An exposed phenylalanine sits on one of the helices of the target, an MmcQ/YjbR family DNA-binding protein from Paenibacillus. The binder is a nanobody that meets this helical surface with its three loops, CDR1 to CDR3.

Target sequence: MNTIESIRQIALSLPGVAESVSYGTPSFKLKDKLLARFHEDGVNLVLKMDADTRDFYMQANPERYYITDHYRGYPYVLVRLSEVDLDELTGHFRQLWKEHAPKKLLRQHAAGEYGIDT

Starting nanobody: EVQLLESGGGLVQPGGSLRLSCAASGRLSGLLKMAWFRQAPGKERELVSEISFRGRTKYADSVKGRFTISRDNSKNTLYLQMNSLKPEDTAVYYCNAKIIRSPLIYDYWGQGTLVTVSS

Folding the sequences together gives this model.
């Protein structure tokens, strides 16, 4: 399974995440909120990430994470596909899902995963 | 492990002031931001103010111009200066820290300090 297909499977494993097309390339959305898309350059994933978190990762791993001037005013980071860590990326998608899922969906998922029944 | 300890809450008259403190201790590497949240009886916990480790601040509309968040990095202490207090500011105020332990982001919470604004 190639890297692009692995990333697709990671994103689509999250409840309510759907594949679409944005700017001519595959994108992954939760209720119209763009979580990630493949960049048209064919070498990067565009990943939703707030500025503080983005700054941390760009400083910790600049070979994997960076931005261009285009993204300076937007909450996204570029992830080089050749340097991606799929376990780390899974964590990013799960964090994004928790941040952007509708409250109803989040409650339904938490009840199923962390249910009160023992 | 990160521990957060709030102080400075109390009873104050409308128009009064209070200064909340949150002492942070433990493994603070990876700190992204600290925040004050509040929860009034019967309501959901809401963000009051946050400050990033780079000093960028954000305020809820209901407190802008009245509250000031700040951090003393030498003491690992977060502050909230609350001026012109109103009865609707009555709540338990919680300190929050967001810390990256890659790939995850963890929230750490204090126990809360009660602020009561009444005549």
């Amino acid at each position: 399974m190639n890297t692009i297909e692995s990333i697709r499977q990671i994103a689509l494993s999250l409840p309510g995440v759907a594949e679409s097309v944005s700017y001519g390339t595959p994108s992954f959305k939760l209720k119209d909120k763009l979580l990630a898309r493949f960049h048209e350059d064919g070498v990067n994933l565009v990943l939703k990430m707030d500025a503080d978190t983005r700054d941390f990762y760009m400083q910790a791993n600049p070979e994997r994470y960076y931005i261009t001037d285009h993204y300076r005013g937007y909450p996204y980071v570029l992830v080089r596909l050749s340097e991606v860590d799929l376990d780390e990326l899974t964590g990013h998608f799960r964090q994004l899902w928790k941040e952007h899922a509708p409250k109803k969906l989040l409650r339904q998922h938490a009840a199923g995963e962390y249910g009160i029944d023992t | 492990e990160v521990q957060l300890l709030e102080s400075g809450g109390g009873l104050v008259q409308p128009g009064g002031s209070l200064r909340l403190s949150c002492a942070a201790s433990g493994r603070l590497s990876g700190l992204l931001k600290m925040a004050w949240f509040r929860q009034a009886p019967g309501k959901e916990r809401e963000l009051v103010s946050e400050i990033s480790f780079r000093g960028r601040t954000k305020y809820a509309d209901s407190v802008k111009g009245r509250f000031t968040i700040s951090r003393d990095n030498s003491k690992n202490t977060l502050y909230l200066q609350m001026n012109s207090l109103k009865p609707e500011d009555t709540a338990v105020y919680y300190c929050n820290a967001k810390i990256i332990r890659s790939p995850l982001i963890y929230d750490y919470w204090g126990q809360g300090t009660l602020v009561t604004v009444s005549s």

Numbering is sequential along each chain, without an antibody scheme. All structures here come from models, and the effects on binding are computed from those structures rather than measured. Each design makes substitutions in the incumbent, the best nanobody so far, and is compared with it.

## Design 1

What do S52→R/R56→P do to CDR2 of the starting nanobody?

Result: Computed binding goes down sharply. Originally, binder S52 grazes the target's D52, and binder R56 forms a salt bridge with it. The variant cannot be placed reliably, so its contacts are unknown. Proline removes a charge and restricts the backbone, and the new arginine may crowd the loop.

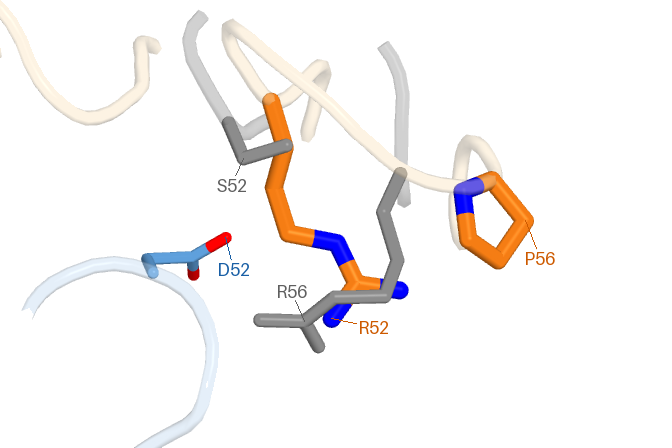
S52→R/R56→P near target D52, with old side chains in gray, new ones in orange and target residues in blue. The close-ups each come from a single predicted structure, whose polar contacts are dashed; the discussion ignores those that don't recur across predictions.

## Design 2

How does the starting nanobody respond to S102→N/P103→D in CDR3?

Result: Predicted affinity increases greatly, and this becomes the incumbent. Binder position 102 gives up its hydrogen bond to target E88. D103 lies against the target's E88 and G91, as proline did, and adds a hydrogen bond to target Y57, although it brings its negative charge close to E88. Binder L104 now reaches target R94, and binder S52 and E50 approach target D52. Removing proline may let the loop settle better, but neither substitution is tested alone.

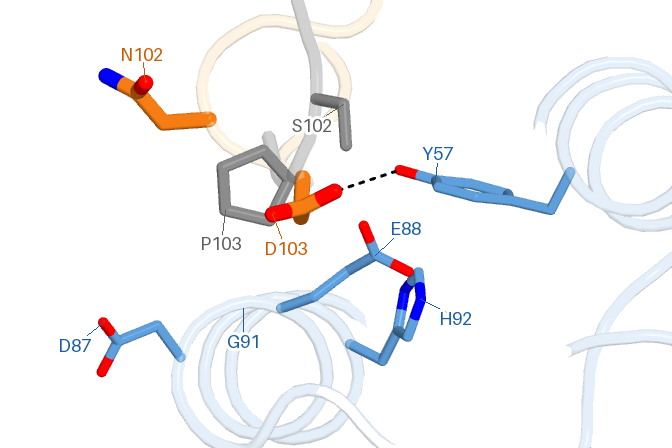
S102→N/P103→D with target Y57, D87, E88, G91 and H92.

## Design 3

What follows from R54→H/I100→Y, in CDR2 and CDR3?

Result: The predicted loss is large, and no dependable bound structure emerges. In the incumbent, binder R54 pairs with the target's D55, while I100 rests against the target's aromatic F56 and Y57. Histidine is shorter than arginine and mostly uncharged, and tyrosine may be too bulky for the space isoleucine fills.

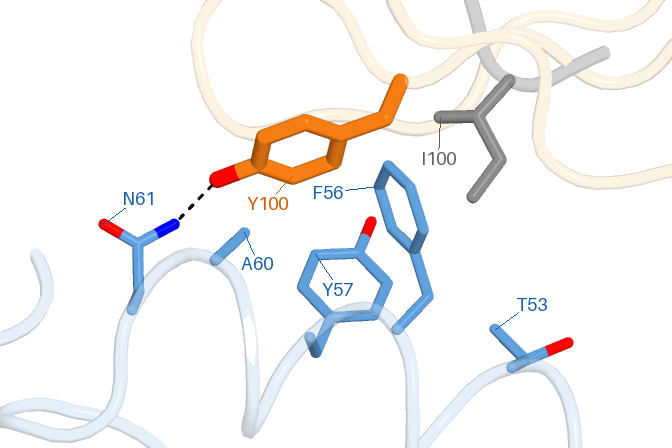
I100→Y with target T53, F56, Y57, A60 and N61.

## Design 4

How does CDR3 fare with D103→G/L104→E?

Result: This design is predicted to bind more tightly and becomes the incumbent. Binder G103 only skims the target, giving up the hydrogen bond to Y57 but also the like-charge encounter with E88. Binder E104 keeps leucine's contact with target R94, trades target Q95 for G91, and forms a salt bridge with target K98. In effect, a negative charge moves from an acidic neighborhood to a basic one, which plausibly outweighs some lost packing in CDR2.

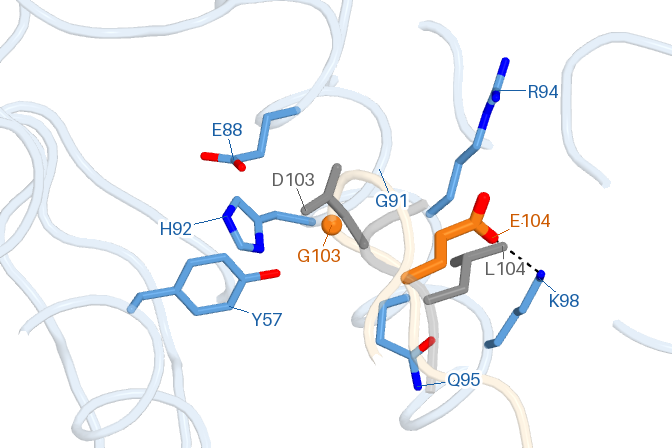
D103→G/L104→E with target Y57, E88, G91, R94 and K98.

## Design 5

What is the effect of L32→A/F53→M, in CDR1 and CDR2?

Result: Predicted affinity falls steeply, and the variant's placement is uncertain. In the incumbent, binder L32 covers the target's T53 and F56, and binder F53 covers its D55 and F56. Shortening the leucine and removing the ring together probably leave the target's phenylalanine poorly buried.

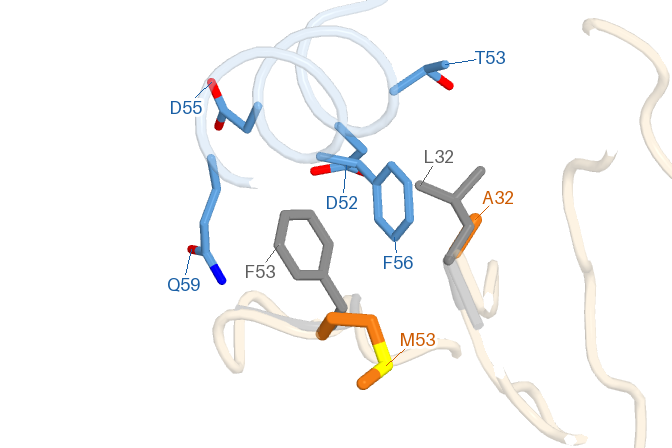
L32→A/F53→M laid onto the earlier design's pose, with target D52, T53, D55, F56 and Q59.

## Design 6

What happens with S52→R/G103→Y, in CDR2 and CDR3?

Result: Computed binding goes down. Binder R52 gains a salt bridge to target D52, but binder R56 loses its own, so one arginine merely replaces another. Y103 presses against the target's Y57, E88, G91 and H92, which glycine only skimmed. The added contact brings no net benefit, perhaps because the loop needs glycine's flexibility.

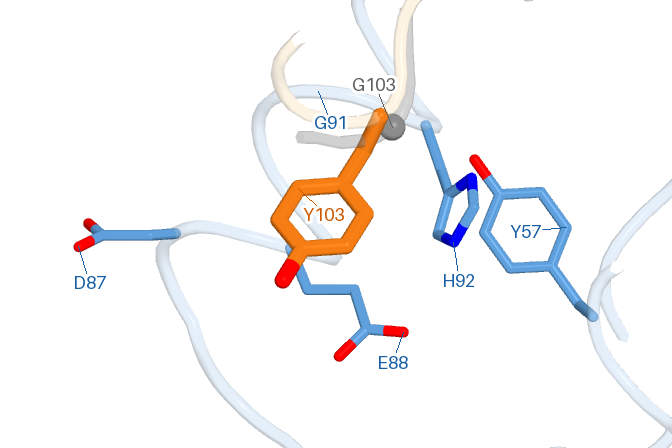
G103→Y with target Y57, D87, E88, G91 and H92.

## Design 7

How do L32→I/N102→P, in CDR1 and CDR3, change the prediction?

Result: The nanobody is predicted to bind far more weakly. Binder I32 reaches the same target residues as leucine, T53 and F56, while P102 loses asparagine's faint contacts. Elsewhere, binder F53 leaves the target's D55 and F56, and binder E104 leaves target G91. Isoleucine's branching or proline's rigidity may shift the loops, at a cost that a regained salt bridge from binder R54 to target D55 does not cover.

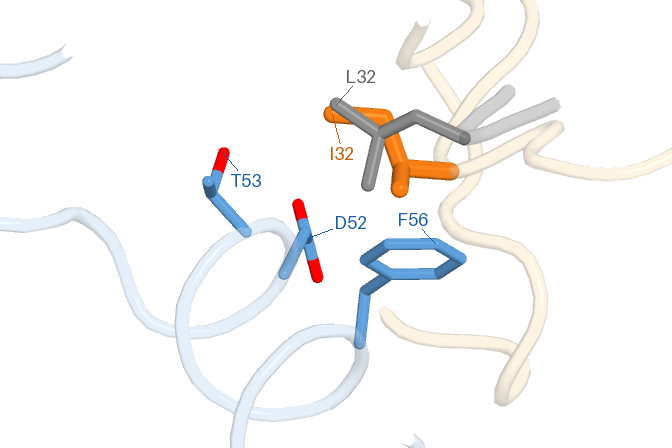
L32→I with target D52, T53 and F56.

## Design 8

What comes of R54→K/I105→P, in CDR2 and CDR3?

Result: A large loss is predicted. Binder K54 stays positive but loses arginine's hydrogen bond to target Q59. P105 still touches target Q95, but without isoleucine's backbone hydrogen bond, which fits proline's lack of an amide hydrogen. These losses seem to outweigh a new salt bridge from binder E104 to target R94.

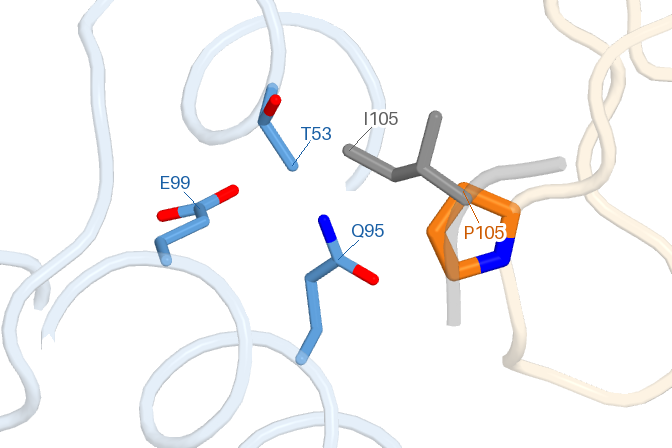
I105→P with target T53, Q95 and E99.

## Design 9

How does the interface respond to F53→W/I100→R, in CDR2 and CDR3?

Result: Computed binding drops sharply. Both side chains keep their old partners and add more: binder W53 reaches target Q59 and hydrogen-bonds to the backbone of target D52, while R100 hydrogen-bonds to target Y57 and pairs with target E88. However, binder K33 loses its salt bridge to target D52. That loss, or the cost of burying arginine against aromatic rings, may explain the result.

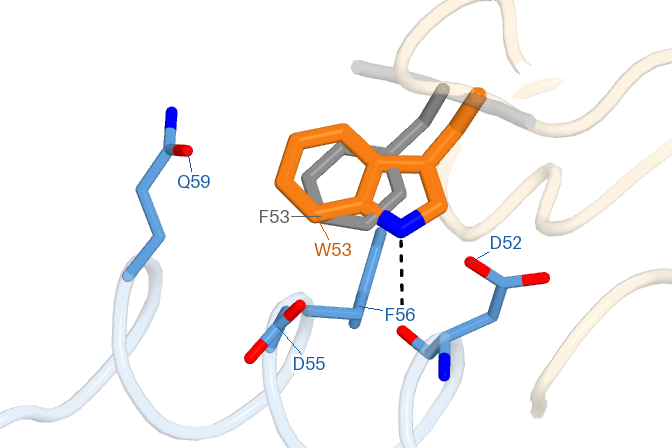
F53→W with target D52, D55, F56 and Q59.

## Design 10

What do the threonines of L32→T/R56→T do in CDR1 and CDR2?

Result: Predicted affinity decreases greatly. Binder T32 still meets target F56 but no longer covers target T53. Binder T56 has neither the reach nor the charge to keep arginine's salt bridge to target D52. Binder F53 picks up target Q59, which apparently does not compensate.

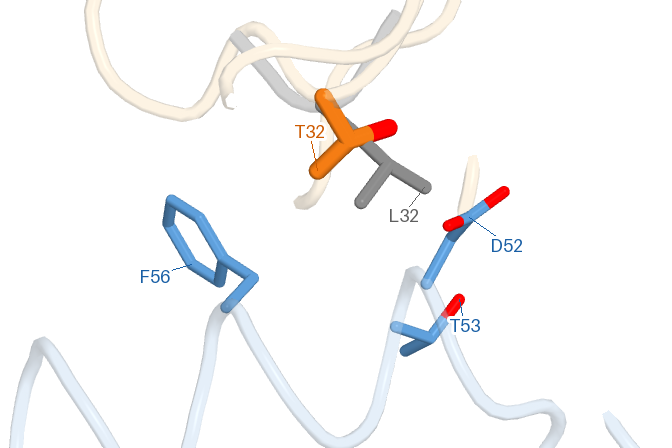
L32→T with target D52, T53 and F56.

## Design 11

What is the outcome of R56→Y/N102→Q, in CDR2 and CDR3?

Result: Computed binding is essentially unchanged, and the incumbent stays. Binder Q102 brushes the target's D87, E88 and G91 just as asparagine does. Binder Y56 loses the salt bridge to target D52 and finds no lasting partner. Unless glutamine offers some hidden compensation, this bridge is dispensable.

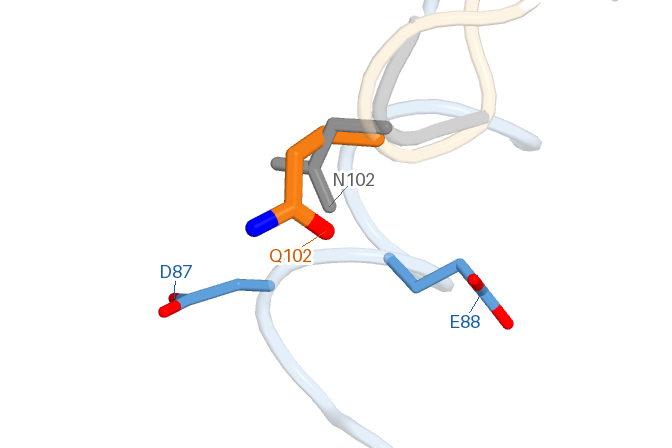
N102→Q with target D87 and E88.

## Design 12

Where do R56→H/I105→N, in CDR2 and CDR3, leave the nanobody?

Result: It is predicted to bind more weakly. Binder H56 only grazes target D52, while N105 keeps both the backbone hydrogen bond and the packing with target Q95. Since design 11 tolerates losing the same salt bridge, suspicion falls on replacing isoleucine's nonpolar surface with an amide, though the contacts cannot settle this.

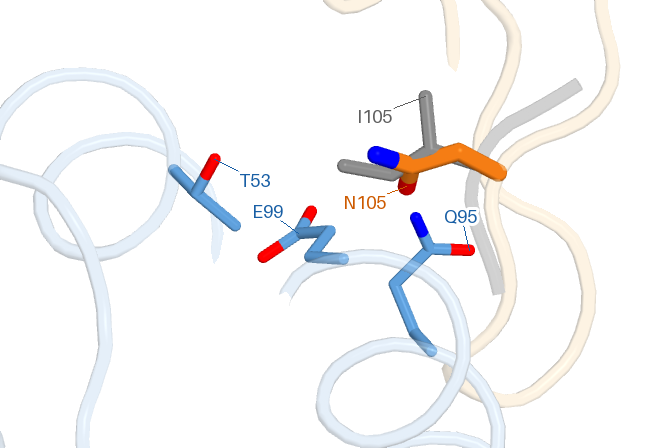
I105→N with target T53, Q95 and E99.

## Design 13

How does CDR2 respond to S52→G/R56→K?

Result: Computed binding goes down a long way. Neither new residue keeps hold of target D52, even though lysine is positive. Binder F53 gains contact with target Q59, and the backbone of binder G103 bonds to target Y57. The contacts do not explain so large a loss, but glycine may loosen CDR2.

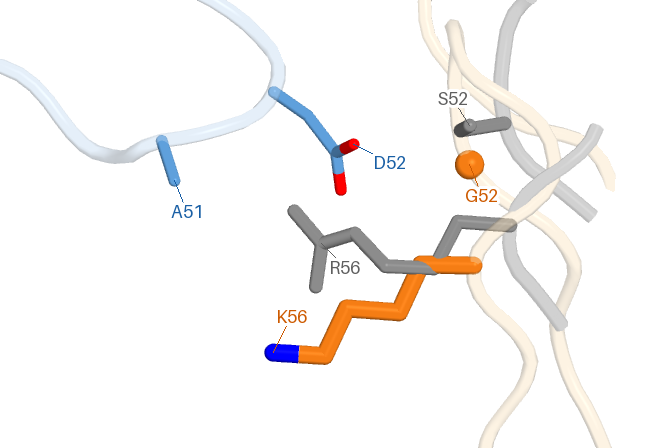
S52→G/R56→K with target A51 and D52.

## Design 14

What do the shorter side chains of L31→V/E104→D do in CDR1 and CDR3?

Result: They bring a large predicted loss. Binder V31, like leucine, has only faint contact with target F56. D104 forms a salt bridge with target R94 instead of K98, and loses glutamate's packing against the target's G91 and R94. Glutamate's extra carbon probably lets it lie along the helix while reaching the lysine.

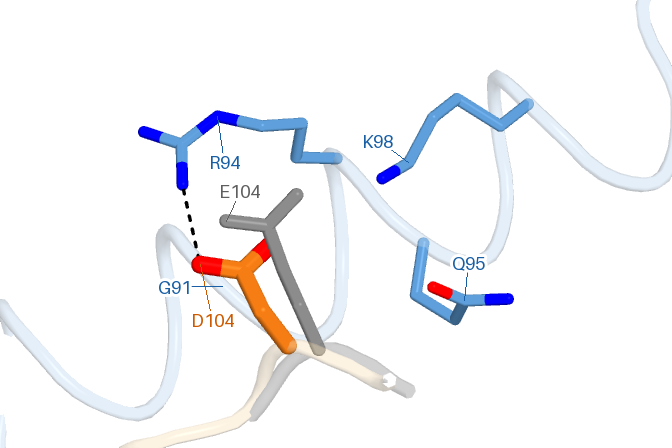
E104→D with target G91, R94, Q95 and K98.

## Design 15

What happens to CDR1 with G30→S/K33→R?

Result: Predicted affinity decreases. Binder position 30 stays at the fringe of target F56. Binder K33 lies against target D52 and forms a salt bridge with it, whereas R33 only brushes the target's D50, D52 and T53. The broader arginine tip seems to fit poorly here, and binder R54 pairing with target D55 does not make up the difference.

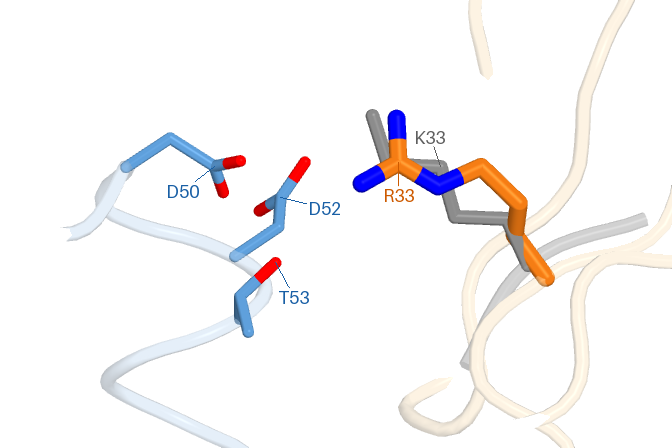
K33→R with target D50, D52 and T53.

## Design 16

What results from E50→N/G103→L, in CDR2 and CDR3?

Result: Computed binding falls steeply, with no reliable placement on the target. Binder E50 sits near the like charge of target D52, so neutralizing it might seem helpful. Any such benefit may be overwhelmed by fitting leucine into the space at binder G103, or E50 may help organize its own loop.

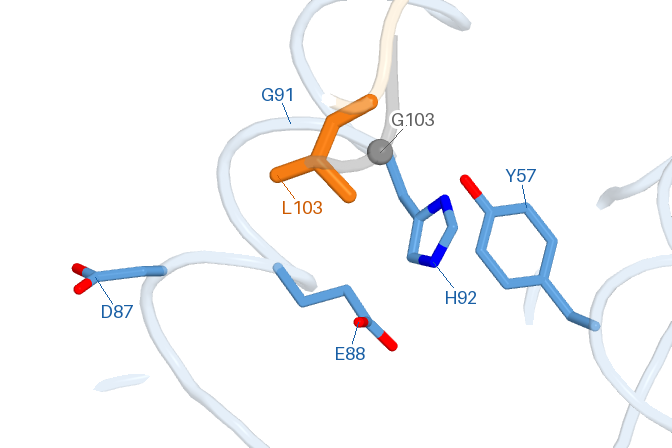
G103→L with target Y57, D87, E88, G91 and H92.

## Design 17

How do R56→S/I100→T, in CDR2 and CDR3, compare with the incumbent?

Result: A loss is predicted. Binder S56 lets go of target D52, and binder F53 loses target D55. T100 stays against the target's F56 and Y57 and adds a hydrogen bond to Y57, while the backbone of binder G103 bonds to target Y57 and H92. These polar contacts may be a poor exchange for isoleucine's larger nonpolar surface.

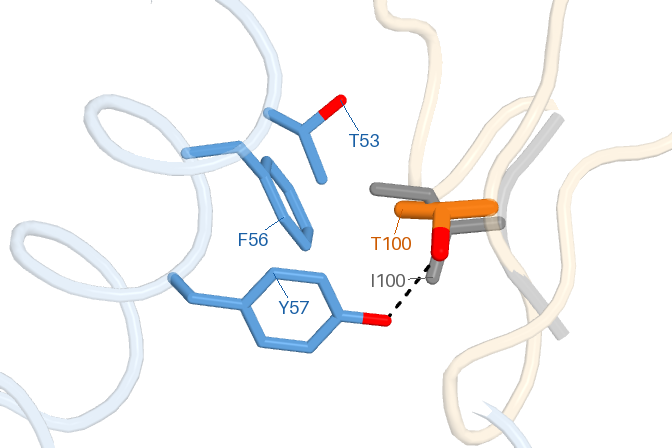
I100→T with target T53, F56 and Y57.

## Design 18

What is the effect of L31→I/R54→Y, in CDR1 and CDR2?

Result: Computed binding goes down. Binder position 31 remains peripheral. Y54 keeps a hydrogen bond to target Q59, adds one to the backbone of target D55, and lies against both. Binder R56 gains a salt bridge to D55, while binder F53 loses contact with it. The contacts give no clear explanation, though losing a positive charge beside an acidic patch may matter.

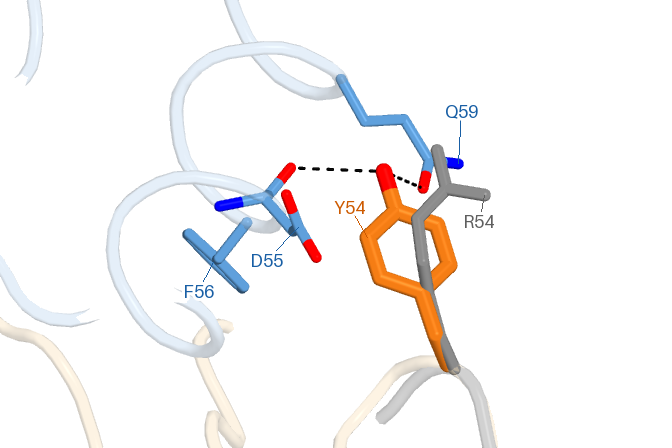
R54→Y with target D55, F56 and Q59.

## Design 19

How does CDR3 fare with G103→T/E104→D?

Result: Predicted affinity decreases sharply. Binder T103 fits against the target's E88, G91 and H92 and hydrogen-bonds to the backbone of G91. D104 keeps the salt bridge to target K98 but loses the packing against target G91 and R94. Both designs with aspartate here lose that packing, suggesting that charge alone is insufficient, although threonine may share the blame.

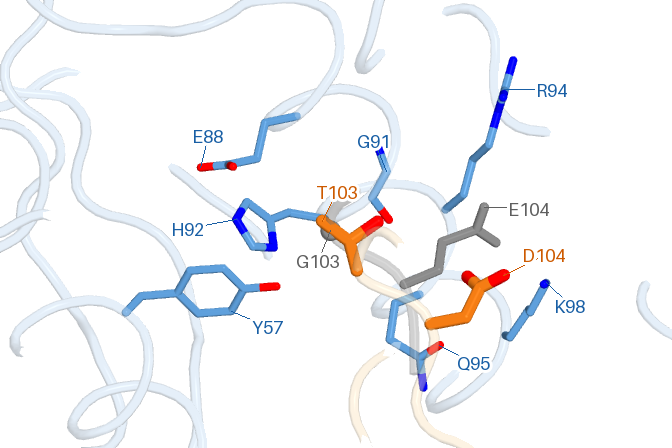
G103→T/E104→D with target E88, G91, H92, R94 and K98.

## What this target wants

The best nanobody is design 4, which carries S102→N/P103→G/L104→E relative to the start. It has a confidently modelled interface and is predicted to bind far more tightly than the starting nanobody.

Final sequence: EVQLLESGGGLVQPGGSLRLSCAASGRLSGLLKMAWFRQAPGKERELVSEISFRGRTKYADSVKGRFTISRDNSKNTLYLQMNSLKPEDTAVYYCNAKIIRNGEIYDYWGQGTLVTVSS

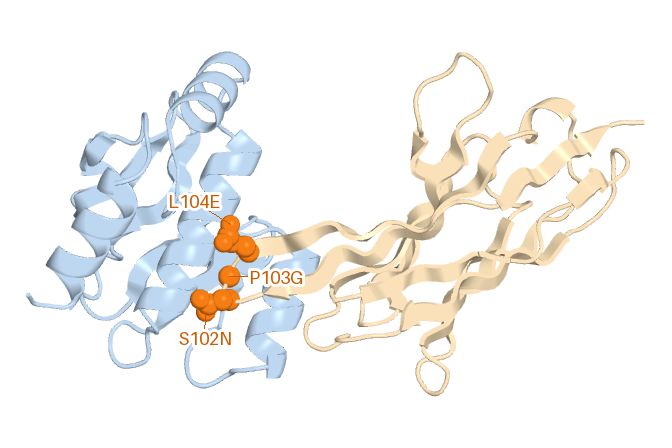
The whole final complex, with the target in pale blue, the binder in pale orange and side chains that differ from the start as orange spheres.

The predictions favor nonpolar cover for the target's F56 and its neighbors, supplied by binder L32, F53 and I100. Every design that alters these shows a predicted loss, whether the replacement is smaller, larger or more polar.

Around the target's acidic D52 and D55, they favor lysine at binder position 33 and arginine at 54, which also reaches target Q59. The salt bridge from binder R56 appears more negotiable.

Along the helix bearing target E88 to K98, they favor glycine at binder position 103, glutamate at 104 to lie against R94 and pair with K98, and isoleucine at 105 with its backbone free to bond to Q95. Binder position 102 appears to accept either asparagine or glutamine.

The predictions discourage proline at binder positions 102 and 105, bulk at 103 and an acid close to target E88. Swaps that preserve charge, and side chains that simply add contacts, are no guarantee of a predicted gain. Because the substitutions all come in pairs, each preference for a single position remains an inference.